# Nanobody design against a Clostridium DUF3870 domain-containing protein

Target sequence: MKKDNIFITGYAKLPKGITASQLYGGEIVIGIILNRYSSRILDAECSFVTDTAKKYAKELLVNKDLNDIDEIIADVEDNYFGMAKKSFIAVLTNCYEKYRIMVDRR

Starting nanobody: QVQLQESGGGLVQAGGSLRLSCTYSGQTFIIIGIGWFRQAPGKERETVATIYWRRGRTQYADAVKGRFTISRDNAKDTVYLEMNSLKPEDTAVYYCASGPAGLFPELYKNWGQGTQVTVSS

Predicted structure:
Amino acid sequence: MKKDNIFITGYAKLPKGITASQLYGGEIVIGIILNRYSSRILDAECSFVTDTAKKYAKELLVNKDLNDIDEIIADVEDNYFGMAKKSFIAVLTNCYEKYRIMVDRR
Amino acid sequence: QVQLQESGGGLVQAGGSLRLSCTYSGQTFIIIGIGWFRQAPGKERETVATIYWRRGRTQYADAVKGRFTISRDNAKDTVYLEMNSLKPEDTAVYYCASGPAGLFPELYKNWGQGTQVTVSS
Repeated sequence: MKKDNIFITGYAKLPKGITASQLYGGEIVIGIILNRYSSRILDAECSFVTDTAKKYAKELLVNKDLNDIDEIIADVEDNYFGMAKKSFIAVLTNCYEKYRIMVDRR
Repeated sequence: QVQLQESGGGLVQAGGSLRLSCTYSGQTFIIIGIGWFRQAPGKERETVATIYWRRGRTQYADAVKGRFTISRDNAKDTVYLEMNSLKPEDTAVYYCASGPAGLFPELYKNWGQGTQVTVSS
């Protein structure tokens, strides 16, 4: 039986020389729980170092529609000023692509 | 995988106009955005214009605002770059690529082969 809620992960390279890169082997990871039919994000956690950054990522994503990835990315571009900005966008892109492949398979 | 192919480059006089085409195919349902980029000899590849797939938001580099327009025609599976009021400094190889539609070229992962644009004085 297929469950409504699914778990997907995304991965991306981190900038060299930052603390998160040394702690996580050069990659950032995100986990997302979402409803497979509505694409509504129920929970998310990104492997940022500080609790504030993890909370920011969760609050950015929870209750958003993953299919509105362009709006999510635009928010990050405008409002996230951390050194991992590009990596954060890349990991979100990775999640979106996985989700689209799953829902658009024939 | 998304495949991209540019066309429409060539030689044009300063002040002239040119339209580049980027035909896309493959797993197009994963596209978030498409961008046009350019690289002159000895310079880093730079963003020219991007278009977001679902809502059509566009972004432009300051150097081309008011002169260049990015658009798409879904019936032809093509994204265009309309270039007007061309200057010699616009001379470069122009590439289209698919990615997150932002201004960071390194985040785009599917690239075309490029098309040369040469603007003479």

The site on this DUF3870 domain-containing protein was mostly helical. The nanobody's CDR2 faced an acidic patch around target Asp68, Asp70 and Glu71, while CDR3 covered target Lys85, Lys86 and Ile89 and reached Glu77 and Glu97. In CDR1, Ile32 lay against target Ile69, Thr93 and Tyr96, and Phe29 against target Arg100, Ile101 and Asp104.

All structures and binding effects described here were predicted by computation, not measured. Each design was made from the reference, meaning the best design up to that point, and compared with it.

## The CDR3 loop and neighbouring CDR1

The first edit was Pro100→Thr in CDR3, where proline had rested against target Ile89. The threonine form was predicted to perform better than the starting nanobody and became the reference. Thr100 only grazed target Ile73, Ile89 and Thr93, but CDR2 gained backbone hydrogen bonds to target Asp70 and contact with Ala74. Removing the rigid proline may have let the loops settle more closely.

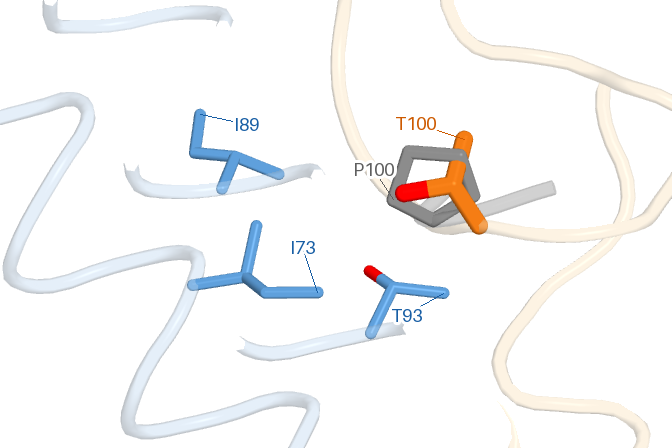
Pro100→Thr, with the old side chain in gray, the new one in orange, and target Ile73, Ile89 and Thr93 in blue. Each close-up shows one of several predicted models, with close polar atoms joined by dashes; the text goes by what most predictions agree on, which may be fewer bonds.

Ile31→His changed a CDR1 residue that had brushed target Tyr96. The edit weakened predicted binding and was dropped. Histidine found no steady partner, and binder Phe29 lost contact with target Asp104, although CDR3 gained contacts. Isoleucine may have helped hold CDR1 in shape.

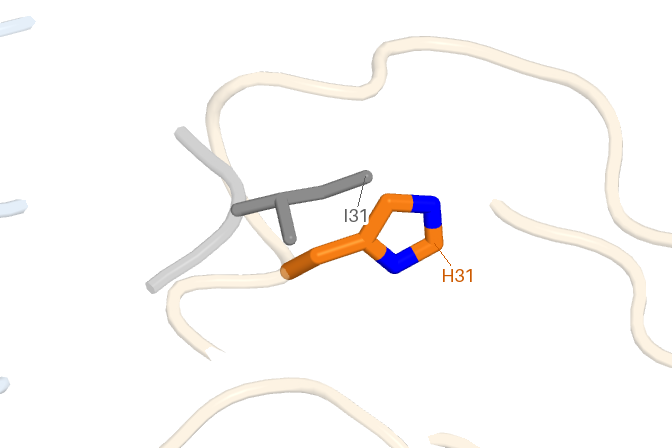
Ile31→His, with no target residue near enough to be drawn.

Gly102→Ala added a methyl group in CDR3, where glycine had lightly touched target Glu77. It made the modelled interaction weaker than the reference's, so glycine stayed. Alanine reached target Ile89, but the binder lost contact with target Ala74 and hydrogen bonds to Asp70 and Glu77. Even a small side chain may have disturbed how the loops sat.

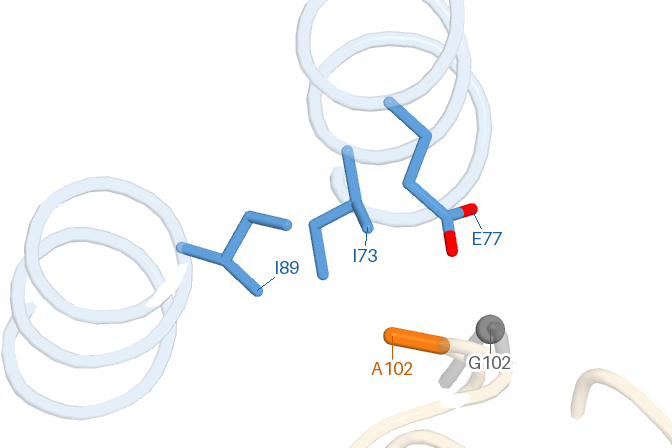
Gly102→Ala beside target Ile73, Glu77 and Ile89.

Leu103→Thr replaced a CDR3 residue that had bonded to target Glu77 through its backbone alone. The variant's predicted affinity probably rose above the reference's, and the edit was carried forward. Threonine kept that bond and added both packing and another hydrogen bond to the same glutamate, suggesting that a short hydroxyl side chain suited the carboxylate better. Binder Ala101 also gained contact with target Ile73.

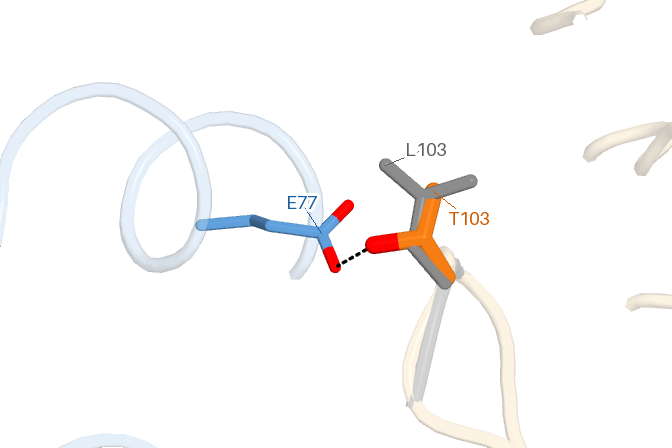
Leu103→Thr beside target Glu77.

Leu107→Phe enlarged a CDR3 side chain seated against target Lys86 and Ile89. This form was predicted to perform far worse than the reference and was discarded. No reliable bound arrangement emerged, so there were no contacts to explain the loss, though the rigid ring may not have fitted.

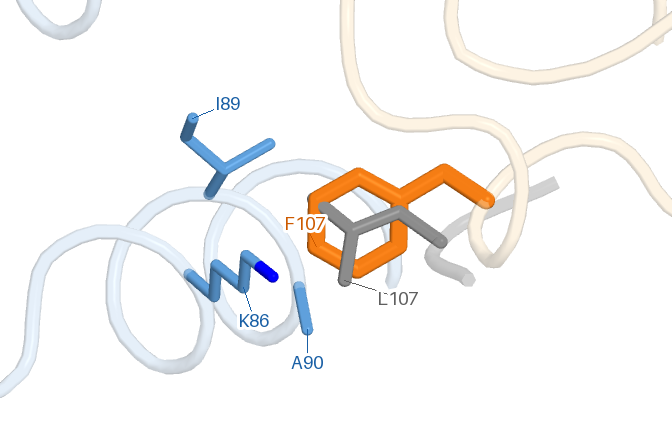
Leu107→Phe beside target Lys86, Ile89 and Ala90.

## The acidic patch and the flank of CDR3

Arg54→Lys altered a CDR2 residue that had formed salt bridges with target Asp65 and Asp68 and hydrogen bonds with Asn67 and Asp70. The edit had no appreciable effect on predicted binding, and the reference stood. Lysine kept the bridge to target Asp68 and the backbone bond to Asp70, so arginine's other contacts appeared dispensable.

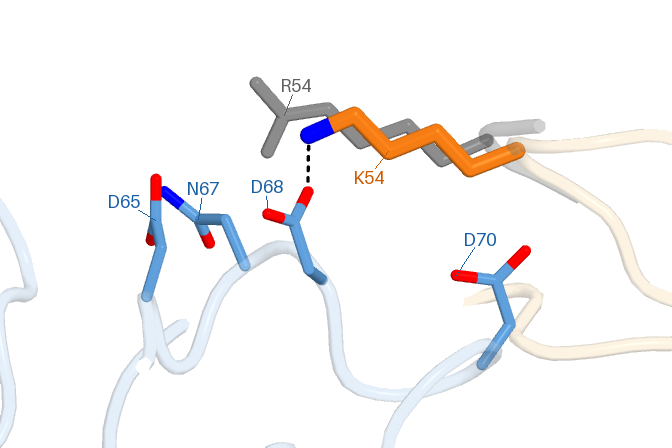
Arg54→Lys beside target Asp65, Asn67, Asp68 and Asp70.

The next design combined Ile31→Leu, Gly102→Asn and Leu107→Tyr. The first two positions had grazed target Tyr96 and Glu77 respectively, while the third had lain against Lys86 and Ile89. Together the edits made the computed interaction far weaker, and none was kept. The complex could not be modelled with confidence. Another ring at binder position 107 was a plausible cause, but the effects could not be separated.

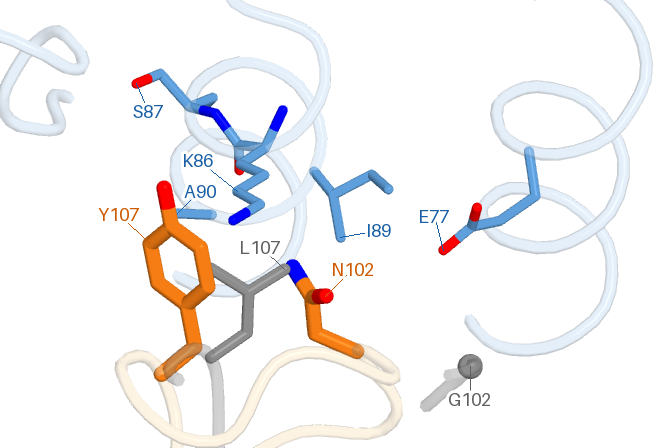
Leu107→Tyr and Gly102→Asn beside target Glu77, Lys86, Ser87, Ile89 and Ala90.

Tyr52→Leu replaced a CDR2 residue that had touched target Asp70 and Ala74 and hydrogen-bonded to Glu77. Predicted affinity probably stayed level with the reference, which was retained. Leucine contacted only target Asp70, and binder Gln59 also lost its bond to target Glu77. The tyrosine's ring and hydroxyl seemed to offer little net benefit.

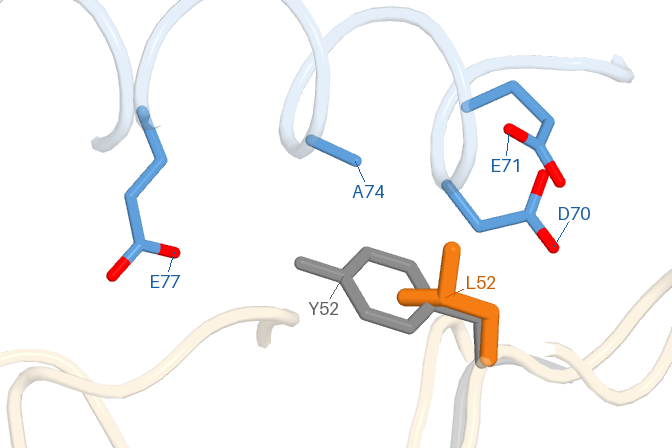
Tyr52→Leu beside target Asp70, Glu71, Ala74 and Glu77.

Thr103→Leu, Phe104→Leu and Lys109→Glu were made together in CDR3. The threonine had bonded to target Glu77, the phenylalanine had spanned Glu77, Lys85, Lys86 and Ile89, and the lysine had paired with Glu97. This form was predicted to perform far worse than the reference and was set aside. It yielded no dependable complex. A lost hydroxyl, reduced packing and repulsion from target Glu97 could each have contributed.

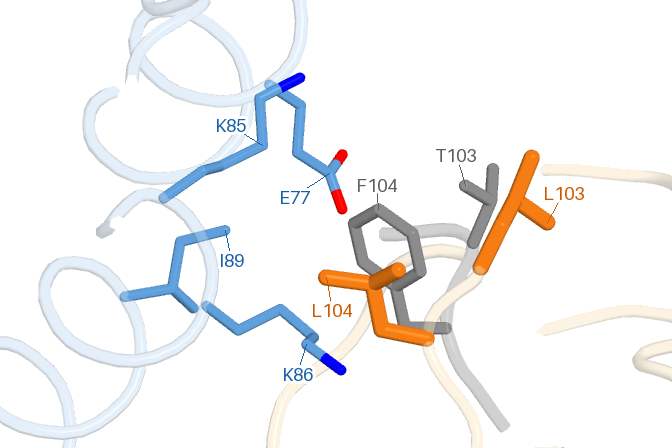
Phe104→Leu and Thr103→Leu beside target Glu77, Lys85, Lys86 and Ile89.

Lys109→Arg exchanged the CDR3 salt-bridge partner of target Glu97. It left predicted binding essentially unchanged and was not adopted. Arginine formed the same bridge, suggesting that either positive side chain could serve.

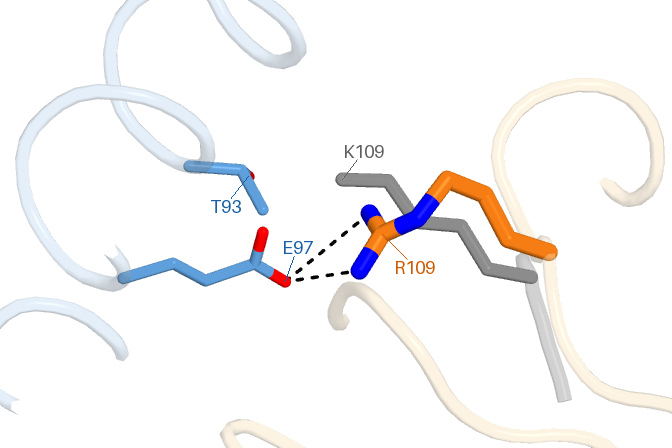
Lys109→Arg beside target Thr93 and Glu97.

Tyr52→Leu and Arg54→Lys were then combined with Arg55→Ser in CDR2. Beside the tyrosine and arginine contacts already described, binder Arg55 had formed a salt bridge with target Asp68, a backbone bond with Asp70 and contact with Glu71. The edits made the modelled interaction stronger, and all three entered the reference. Ser55 kept the backbone bond and hydrogen-bonded to target Glu71, Leu52 lay against target Asp70 and Glu71, and Lys54 bridged target Asp65 and Asp68. Smaller side chains may have fitted the patch more closely. The first two edits had each been neutral, but serine was never tried alone, so the gain may have needed the combination.

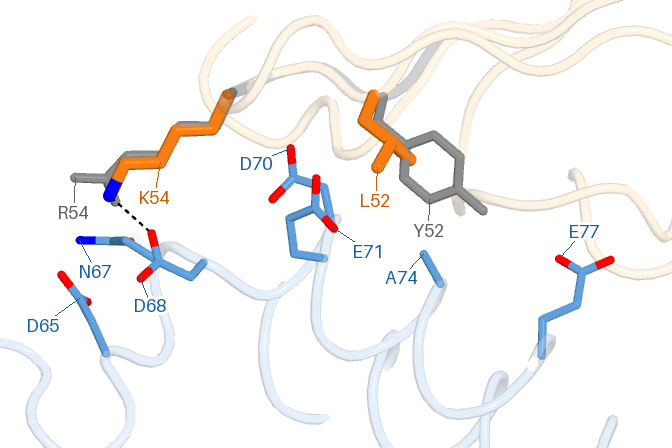
Arg54→Lys and Tyr52→Leu beside target Asp65, Asp68, Asp70, Glu71 and their neighbours.

## CDR3 against the helices and the edge of CDR2

Leu107→Phe was repeated on this reference, where leucine still contacted target Lys86 and Ile89. Predicted affinity probably sank far below the reference's, and leucine stayed. Again the nanobody could not be placed reliably, consistent with a space too tight for a ring.

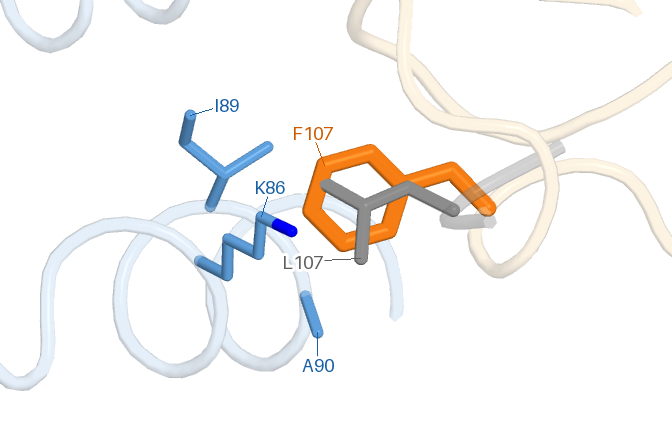
Leu107→Phe beside target Lys86, Ile89 and Ala90.

Gly99→Arg put a long, charged side chain at a CDR3 position that had skimmed target Thr93 and Glu97. The arginine form was predicted to perform far worse than the reference and was dropped. It made a salt bridge with target Glu77, but the nanobody shifted and CDR1 lost contacts with target Asp70, Ile73 and Asp104. Making room for arginine probably cost more than the bridge returned.

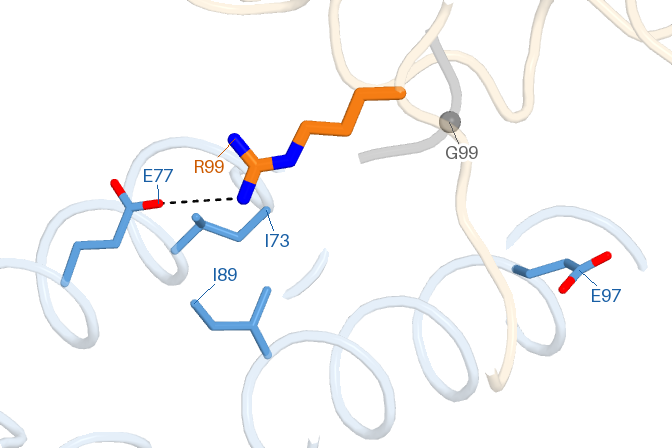
Gly99→Arg beside target Ile73, Glu77, Ile89 and Glu97.

Arg57→His changed a CDR2 residue that had formed a salt bridge with target Glu71. The edit had no clear effect on computed binding and was not kept. Histidine made only glancing contact with the glutamate, so the bridge was probably worth little, as is common for solvent-exposed charge pairs.

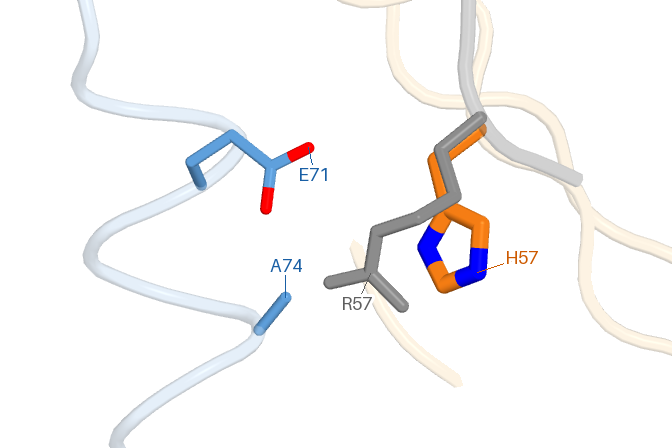
Arg57→His beside target Glu71 and Ala74.

Phe104→Trp enlarged the CDR3 ring lying across target Glu77, Lys85, Lys86 and Ile89. It made the predicted interaction far weaker, so phenylalanine remained. Tryptophan lost contact with target Glu77 while keeping the others. CDR1 lost contact with target Ile73, and CDR2's contacts rearranged. The bulkier ring may have strained the fit across the interface.

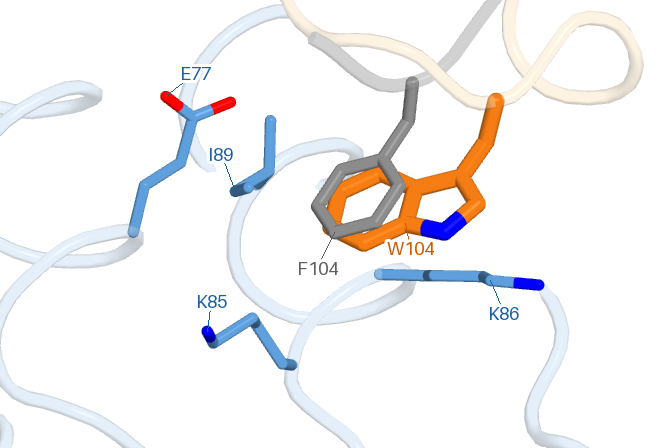
Phe104→Trp beside target Glu77, Lys85, Lys86 and Ile89.

Lys54→Asn removed the CDR2 charge that had paired with target Asp65 and Asp68. Expected affinity probably stayed level, and the reference was unchanged. Asparagine hydrogen-bonded to target Asp68 and kept the backbone bond to Asp70, suggesting that a neutral polar side chain was enough.

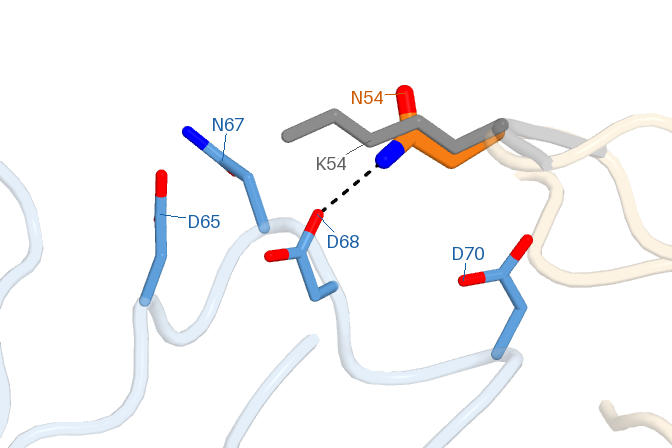
Lys54→Asn beside target Asp65, Asn67, Asp68 and Asp70.

## The whole interface

The best design carried Tyr52→Leu, Arg54→Lys, Arg55→Ser, Pro100→Thr and Leu103→Thr. It was predicted to bind far better than the starting nanobody, with a confidently modelled interface.

Final sequence: QVQLQESGGGLVQAGGSLRLSCTYSGQTFIIIGIGWFRQAPGKERETVATILWKSGRTQYADAVKGRFTISRDNAKDTVYLEMNSLKPEDTAVYYCASGTAGTFPELYKNWGQGTQVTVSS

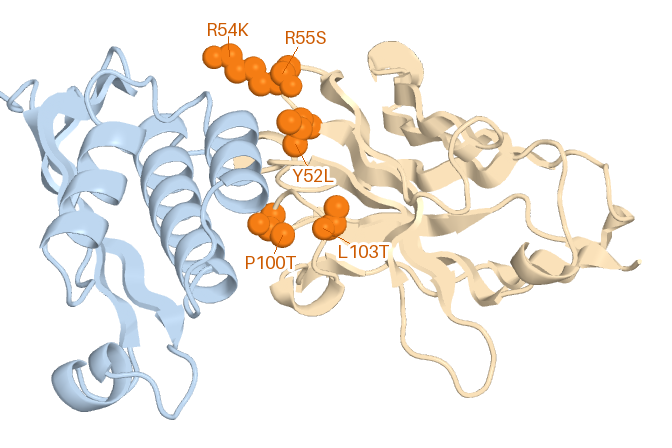
The final complex, with the target in pale blue, the binder in pale orange, and side chains that differ from the start as orange spheres.

The predictions favored a closely fitted CDR3. Binder Phe104 and Leu107 covered target Lys86 and Ile89, and these hydrophobic side chains did best at their original size. Threonine was favored at binder positions 100 and 103, which in the final model hydrogen-bonded to target Thr93 and Glu77 respectively. Either lysine or arginine at binder position 109 suited target Glu97. Binder Phe29 and Ile32 supplied broad packing and Glu106 paired with target Lys86, but none of these was varied.

At the acidic patch, the predictions favored binder Leu52, Lys54 and Ser55 together, with CDR2 backbone bonds to target Asp70. Fit and hydrogen bonding seemed to matter more there than positive charge. The predictions argued against histidine at binder position 31 and, above all, against added bulk in CDR3: arginine at 99, tryptophan at 104, an aromatic ring at 107 and, less severely, alanine at 102.